Biochemist: The target is a pentapeptide repeat-containing protein from Nostoc: MQGAIFINADLQYTYFCEANLQDAVLFEANLKYTYFSRSNLQGADLHGAELEKAELQEANLSRANMQRIILNKANLLLANLSDINLQEAQLRNTNLQGANLQRADMQNADLYEANLKNADLRTANLQRTSLVYAKLQGADLTGVQNLEIYQIEMAFGDRTTILPDYLEYPKHWQ

The starting binder is a nanobody, numbered sequentially along its chain: DVQLQESGGGLVQAGGSLRLSCAASGSTLTNGRAGWWRQAPGKEREFVARIANGKQIALADSVKGRFTISIDSAENTLALQMNRLKPEDTAVYYCFAQDGGNYWGQGTQVTVSS

Predicted complex (target, then binder):
Amino acid sequence: MQGAIFINADLQYTYFCEANLQDAVLFEANLKYTYFSRSNLQGADLHGAELEKAELQEANLSRANMQRIILNKANLLLANLSDINLQEAQLRNTNLQGANLQRADMQNADLYEANLKNADLRTANLQRTSLVYAKLQGADLTGVQNLEIYQIEMAFGDRTTILPDYLEYPKHWQ
Amino acid sequence: DVQLQESGGGLVQAGGSLRLSCAASGSTLTNGRAGWWRQAPGKEREFVARIANGKQIALADSVKGRFTISIDSAENTLALQMNRLKPEDTAVYYCFAQDGGNYWGQGTQVTVSS
């Protein structure tokens, strides 16, 4: 299924576990409740797709285009999201525990109540990213770009969270 | 290029101890992020412990006070000392390293009998 084309397709509840979907064209597809665990979506074009409650545990999404994607309540536990385009993505209540988000472009993304515990966000771009009530314990934000203190004041972090050198820890983080 | 090999799993009675070891090649463990995740039957893989840059430690709430994570830099090995083990700790334990990419060992079984 490498390079497969599913533009605007209705693929709800479809099983793609362990599938090779490298470079697949899935933009604007309806992928709610789809099963992608351990799939290869490397370089796939998913912009504007709907993946609410999709199962993406351990999927490889490196270098994918997920601009304006809807991932609310999806499970991305341990997913590889390195070098991904997540600009303007909706990621509310998404499970991103342990995910690799190195170098991700997350400008204007909405991570309200997202679980980022132990996620690797090194050198990601977080300009205007909403992190309200996001869980950041153990997350690594070394070298993140364009992060301002107001973005993390309402997040749940602590001394296990690694902040970029230019930010001080919020005083209520223990 | 990075390879991880776990050892030290086994069967132990509740209240006992085990020490897991993870030998690394192709990466220096003190230069990145390394740790342990575990997976019980029928459950998702869950976080256990992580050490970053050789010294910044995070532990899951369920194991705080019982488990200790460390690196032996001379041997380039990651260790997990597991004390006061409970049946709920029964799982396959996976070593991981994050140094440019994500690398996983094959896992070692820990079984805690009641």

Where do they meet?

Structural biologist: On the target's loops. The binder's framework residues Trp37, Arg45 and Trp104 gather around target Leu78, and its CDR2 reaches Gly138, Thr160 and Ile162. Its CDR1 faces Asp120 and Asp140, while CDR3 lies by target Asn100. All structures and binding effects here come from computation, not measurement.

Biochemist: Is the first round's substitution, Q98R, bad news for binding?

Structural biologist: Yes, predicted binding worsens. In CDR3, Gln98 only grazes the target. Arginine adds a salt bridge to target Asp120 and a hydrogen bond to the target's Gly98 backbone, while binder Asn102 loses its packing against target Asn100. Those contacts don't readily explain the decline. The starting design remains the current lead.

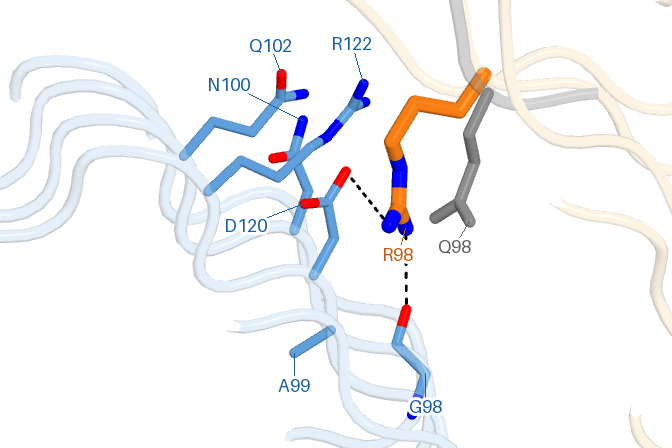
Q98R, with the old side chain gray, the new one orange, and target residues including Gly98, Asn100 and Asp120 blue. In every panel, a dashed line is a polar contact in that particular model; the text goes by what most predictions agree on, which may be fewer bonds.

Biochemist: How does I57F affect the favourability of binding?

Structural biologist: It is predicted to stay about the same. Either side chain at this CDR2 position just brushes target Thr160. Binder Asn102 gains a hydrogen bond to the target's Leu78 backbone without evident benefit, so Ile57 stays.

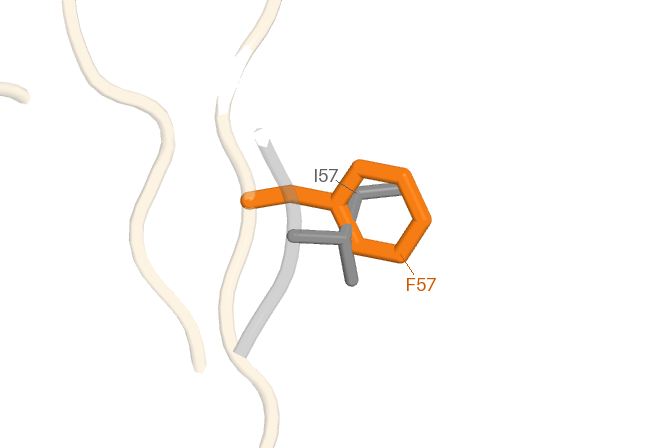
I57F, with no target residue close enough to be drawn.

Biochemist: Is G100A beneficial, detrimental or neutral?

Structural biologist: Beneficial in the predictions, and it joins the current lead. Glycine in this CDR3 position skims target Gln102, and alanine adds only glancing contact with target Asn100 and Arg103. However, the backbone of binder Asp99 gains a hydrogen bond to target Arg122. Alanine is less flexible than glycine and may steady the loop.

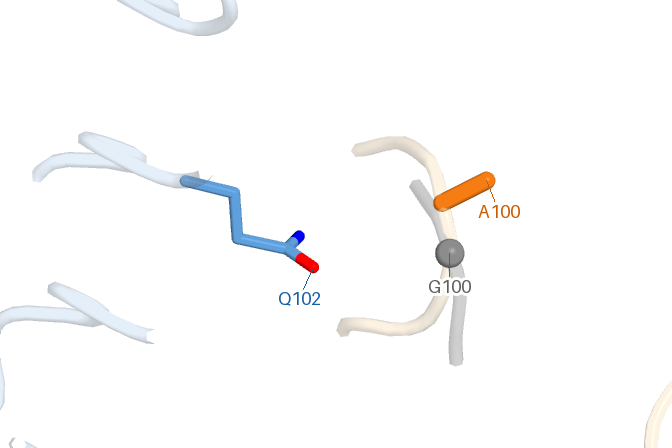
G100A beside target Gln102.

Biochemist: How would you characterise the effect of A100Y?

Structural biologist: Unfavourable: modelled binding suffers. Tyrosine makes the same faint contacts with target Asn100, Gln102 and Arg103, so the ring seems to add bulk without finding a surface to rest on. Ala100 stays.

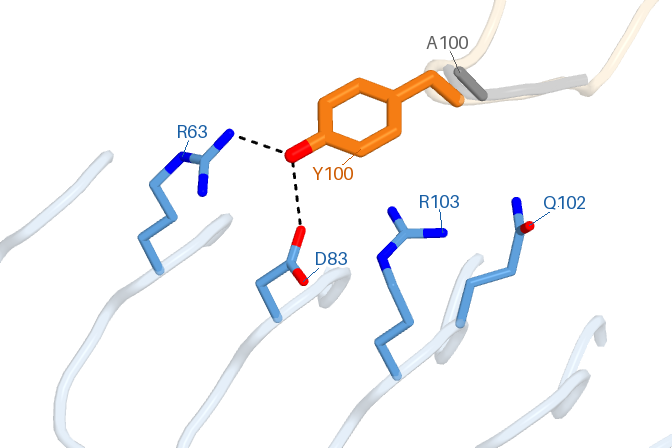
A100Y with target Arg63, Asp83, Gln102 and Arg103.

Biochemist: Does Q56I spell trouble for binding?

Structural biologist: No, it is predicted to be neither good nor bad. Both side chains at this CDR2 position lie against target Ile162, and the more hydrophobic pairing brings no clear gain. Binder Arg33 also loses its hydrogen bond to the target's Asn118 backbone. The current lead keeps Gln56.

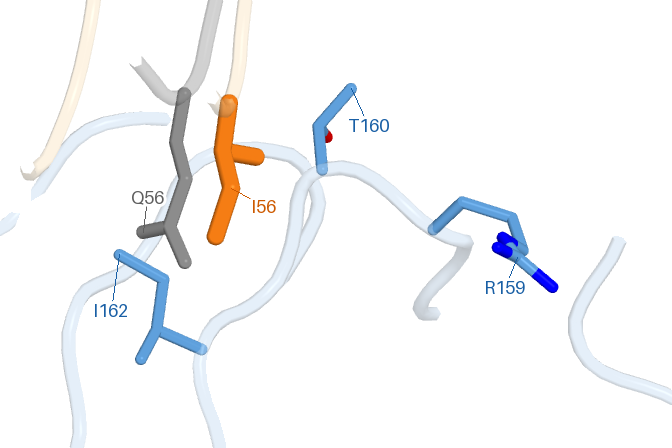
Q56I with target Arg159, Thr160 and Ile162.

Biochemist: Does binding become more or less favourable with R33K?

Structural biologist: Less, as computed, so it is dropped. Arg33 in CDR1 hydrogen-bonds to the target backbone at Asn118 and Gly138 and forms a salt bridge with Asp140. Lysine keeps the Gly138 bond and still touches Asp140, but loses the other bond and the bridge. Its single amino group probably cannot span as many partners.

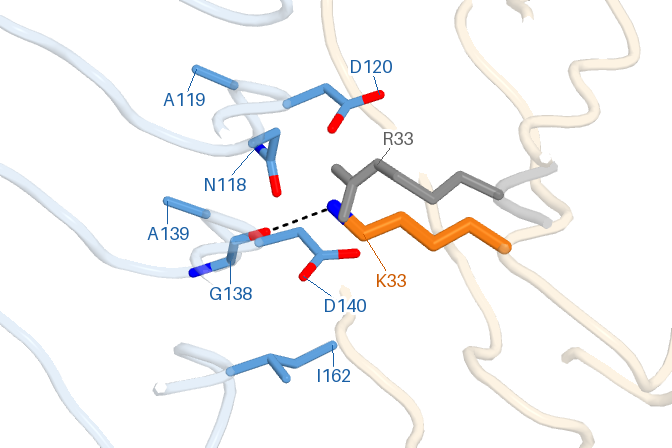
R33K with target residues including Asn118, Gly138 and Asp140.

Biochemist: Which label fits Q98F: beneficial, detrimental or neutral?

Structural biologist: Detrimental to predicted binding. In the current lead, Gln98 rests against target Asp120, whereas phenylalanine only grazes target Gly98, Asp120 and Arg122. A nonpolar ring is probably a poor match for this charged patch. Gln98 stays.

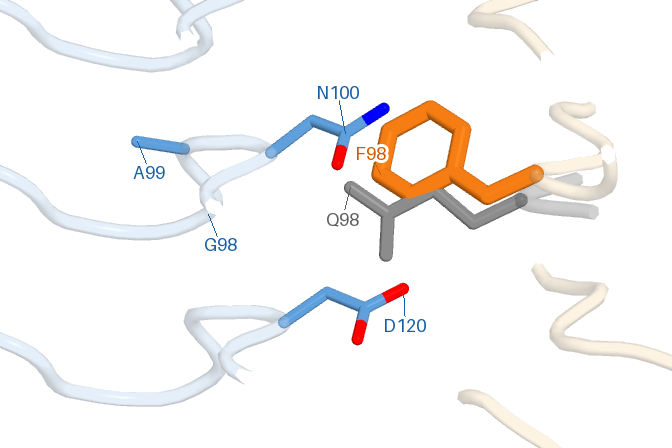
Q98F with target Gly98, Ala99, Asn100 and Asp120.

Biochemist: Describe what R50G does to binding.

Structural biologist: Predicted binding suffers badly. Arg50 in CDR2 hydrogen-bonds to the target backbone at Gly138 and Thr160. With glycine, the binder cannot be placed reliably, so there are no new contacts to read. Arg50 likely anchors the binder across the two loops, and it is retained.

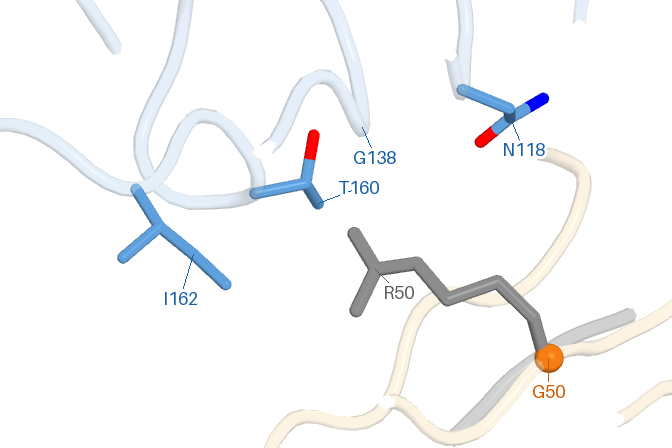
R50G with target Asn118, Gly138, Thr160 and Ile162.

Biochemist: Is A100L bad news?

Structural biologist: Yes, binding is expected to weaken. Like alanine, leucine hardly engages target Gln102 and Arg103, and binder Arg33 loses its salt bridge with target Asp140. Together with the tyrosine result, this suggests that large side chains don't suit the position. Alanine stays.

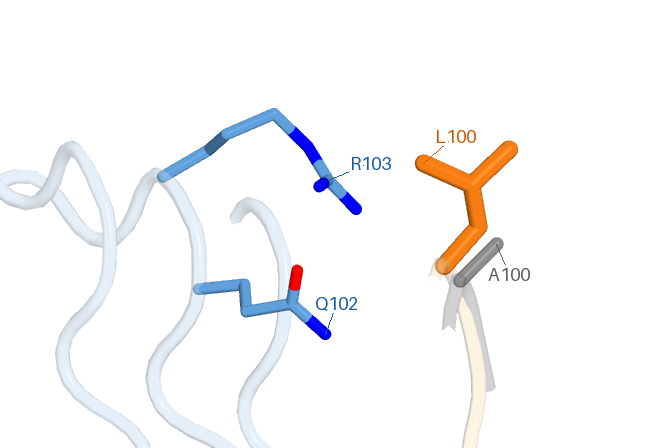
A100L beside target Gln102 and Arg103.

Biochemist: What happens to the favourability of binding with N53R?

Structural biologist: It goes up in the predictions, and this becomes the current lead. Asn53 in CDR2 has no consistent contact, while arginine just reaches target Thr142 and Ile162. Such light contacts explain little, though a positive charge near target Asp140 may help.

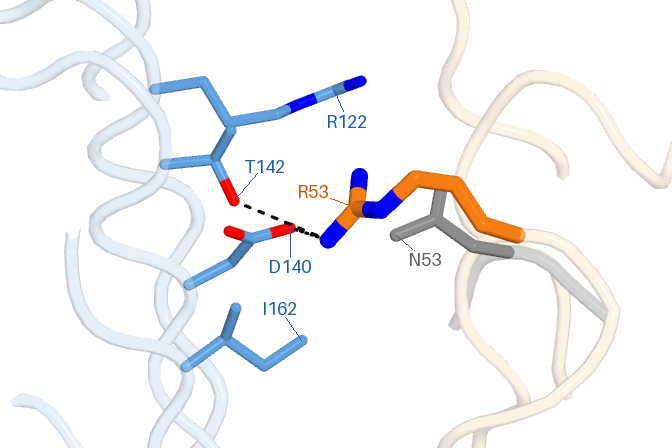
N53R with target Arg122, Asp140, Thr142 and Ile162.

Biochemist: Would you call R33N beneficial, detrimental or neutral?

Structural biologist: Beneficial, as modelled, and it is carried forward. Going into this round, binder Arg33 bonds to the target's Asn118 backbone, forms a salt bridge with Asp120 and leans on Asp140. Asparagine trades all that for a hydrogen bond to Asp140. The contacts alone don't explain the gain, but a compact, neutral residue may fit better with binder Arg53 nearby.

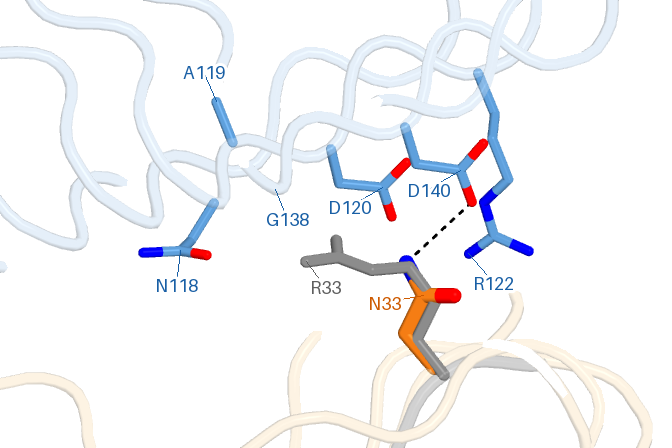
R33N with target residues including Asn118, Asp120 and Asp140.

Biochemist: How would you describe the effect of N33Y?

Structural biologist: Strongly unfavourable in the predictions. Binder Asn33 hydrogen-bonds to target Asp140, whereas tyrosine leaves no trustworthy model of the complex. The rigid ring may not fit where a flexible arginine can. Asn33 stays.

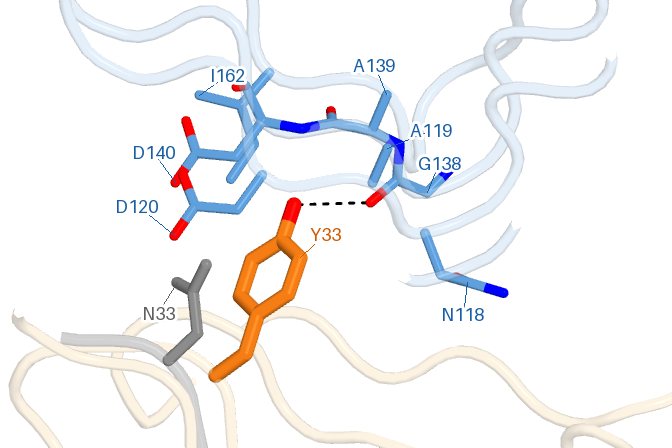
N33Y with target residues including Asp120, Gly138 and Asp140.

Biochemist: Is N33H bad for binding?

Structural biologist: Yes, computed binding is weaker, so it is set aside. Histidine keeps a hydrogen bond to target Asp140 and presses against both Asp120 and Asp140. Elsewhere, binder Arg45, Gln98 and Asn102 gain polar contacts, but binder Asp99 loses its backbone bond to target Arg122. The ring may shift the interface, and the extra contacts evidently don't compensate.

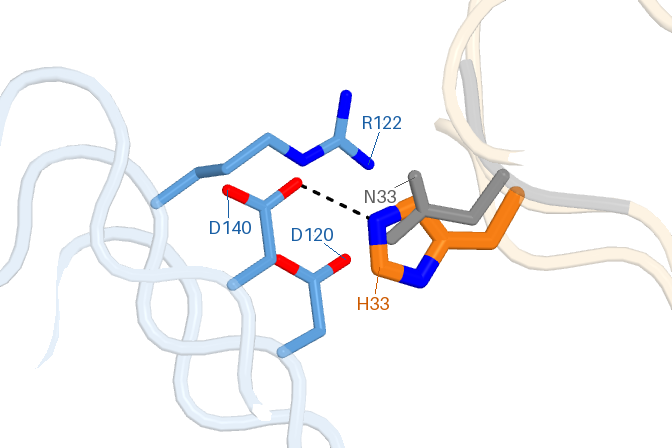
N33H with target Asp120, Arg122 and Asp140.

Biochemist: Which way does N33S move the favourability of binding?

Structural biologist: Sharply down, by prediction. Serine scarcely reaches target Asp140, and the hydrogen bond is gone. It is probably too short to do asparagine's job, so the current lead is unchanged.

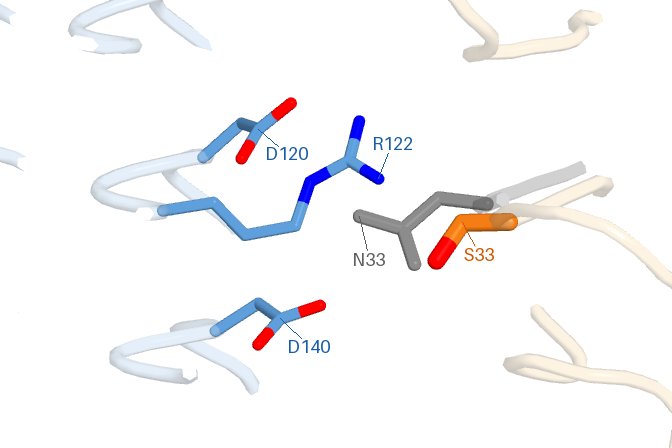
N33S with target Asp120, Arg122 and Asp140.

Biochemist: On the current lead, is Q98R beneficial, detrimental or neutral?

Structural biologist: Beneficial for predicted binding, and it is kept. Where glutamine simply rests on target Asp120, arginine forms a salt bridge with it, lies against target Asn100 and bonds to the target's Gly98 backbone. Its own backbone takes over the bond to target Arg122 from binder Asp99, and binder Trp37 loses contact with target Gln97.

The same substitution hurts the starting design despite similar side-chain contacts. Perhaps removing binder Arg33 ends a competition for Asp120, but the backgrounds differ by G100A+N53R+R33N, and no variant isolates the cause.

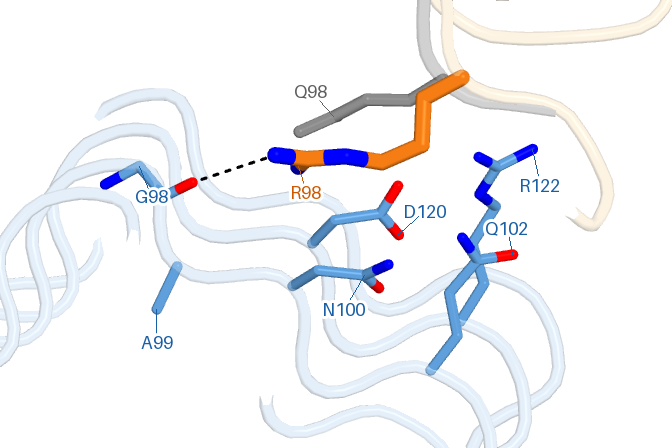
Q98R with target residues including Gly98, Asn100, Asp120 and Arg122.

Biochemist: Which design is best overall?

Structural biologist: The one carrying R33N+N53R+Q98R+G100A. It is predicted to bind far better than the start, and its interface is modelled with confidence. Its sequence is: DVQLQESGGGLVQAGGSLRLSCAASGSTLTNGNAGWWRQAPGKEREFVARIARGKQIALADSVKGRFTISIDSAENTLALQMNRLKPEDTAVYYCFARDAGNYWGQGTQVTVSS

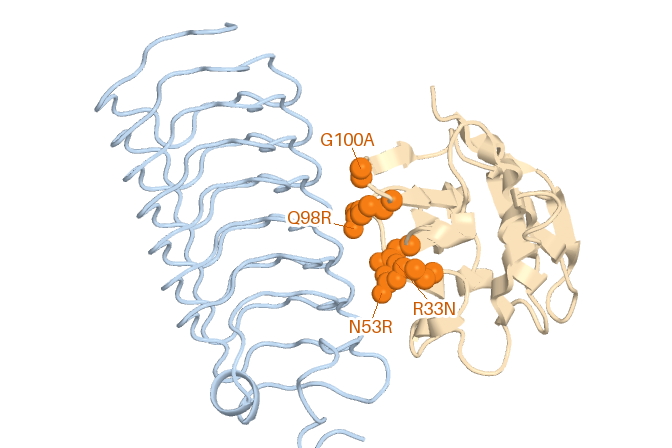
The whole final complex, with the target pale blue, the binder pale orange and the side chains that differ from the start as orange spheres.

Biochemist: So what does this target want from a binder?

Structural biologist: The predictions favour hydrophobic cover beside well-placed polar contacts. Binder Trp37 covers target Leu77 and Leu78, Trp104 and Arg45 also meet Leu78, and Phe47 lies on target Asn118, though no round tests these framework positions.

In CDR2, they favour Arg50, which bonds to the target backbone, and Arg53, which in the final model pairs with target Asp140 and bonds to Thr142. With Arg53 present, binder position 33 does best with asparagine's compact amide facing Asp140. In CDR3, they favour a small alanine at 100 and, once the other substitutions are in place, arginine at 98 against target Asp120.

They argue against stripping the binder's side chain at 50, bulk at 100, phenylalanine at 98, and lysine, histidine or especially tyrosine and serine at 33. Isoleucine at 56 and phenylalanine at 57 offer no clear gain. The target's aspartates appear to reward positive charge only in the right surroundings, so a rejected substitution can deserve another try after its neighbours change.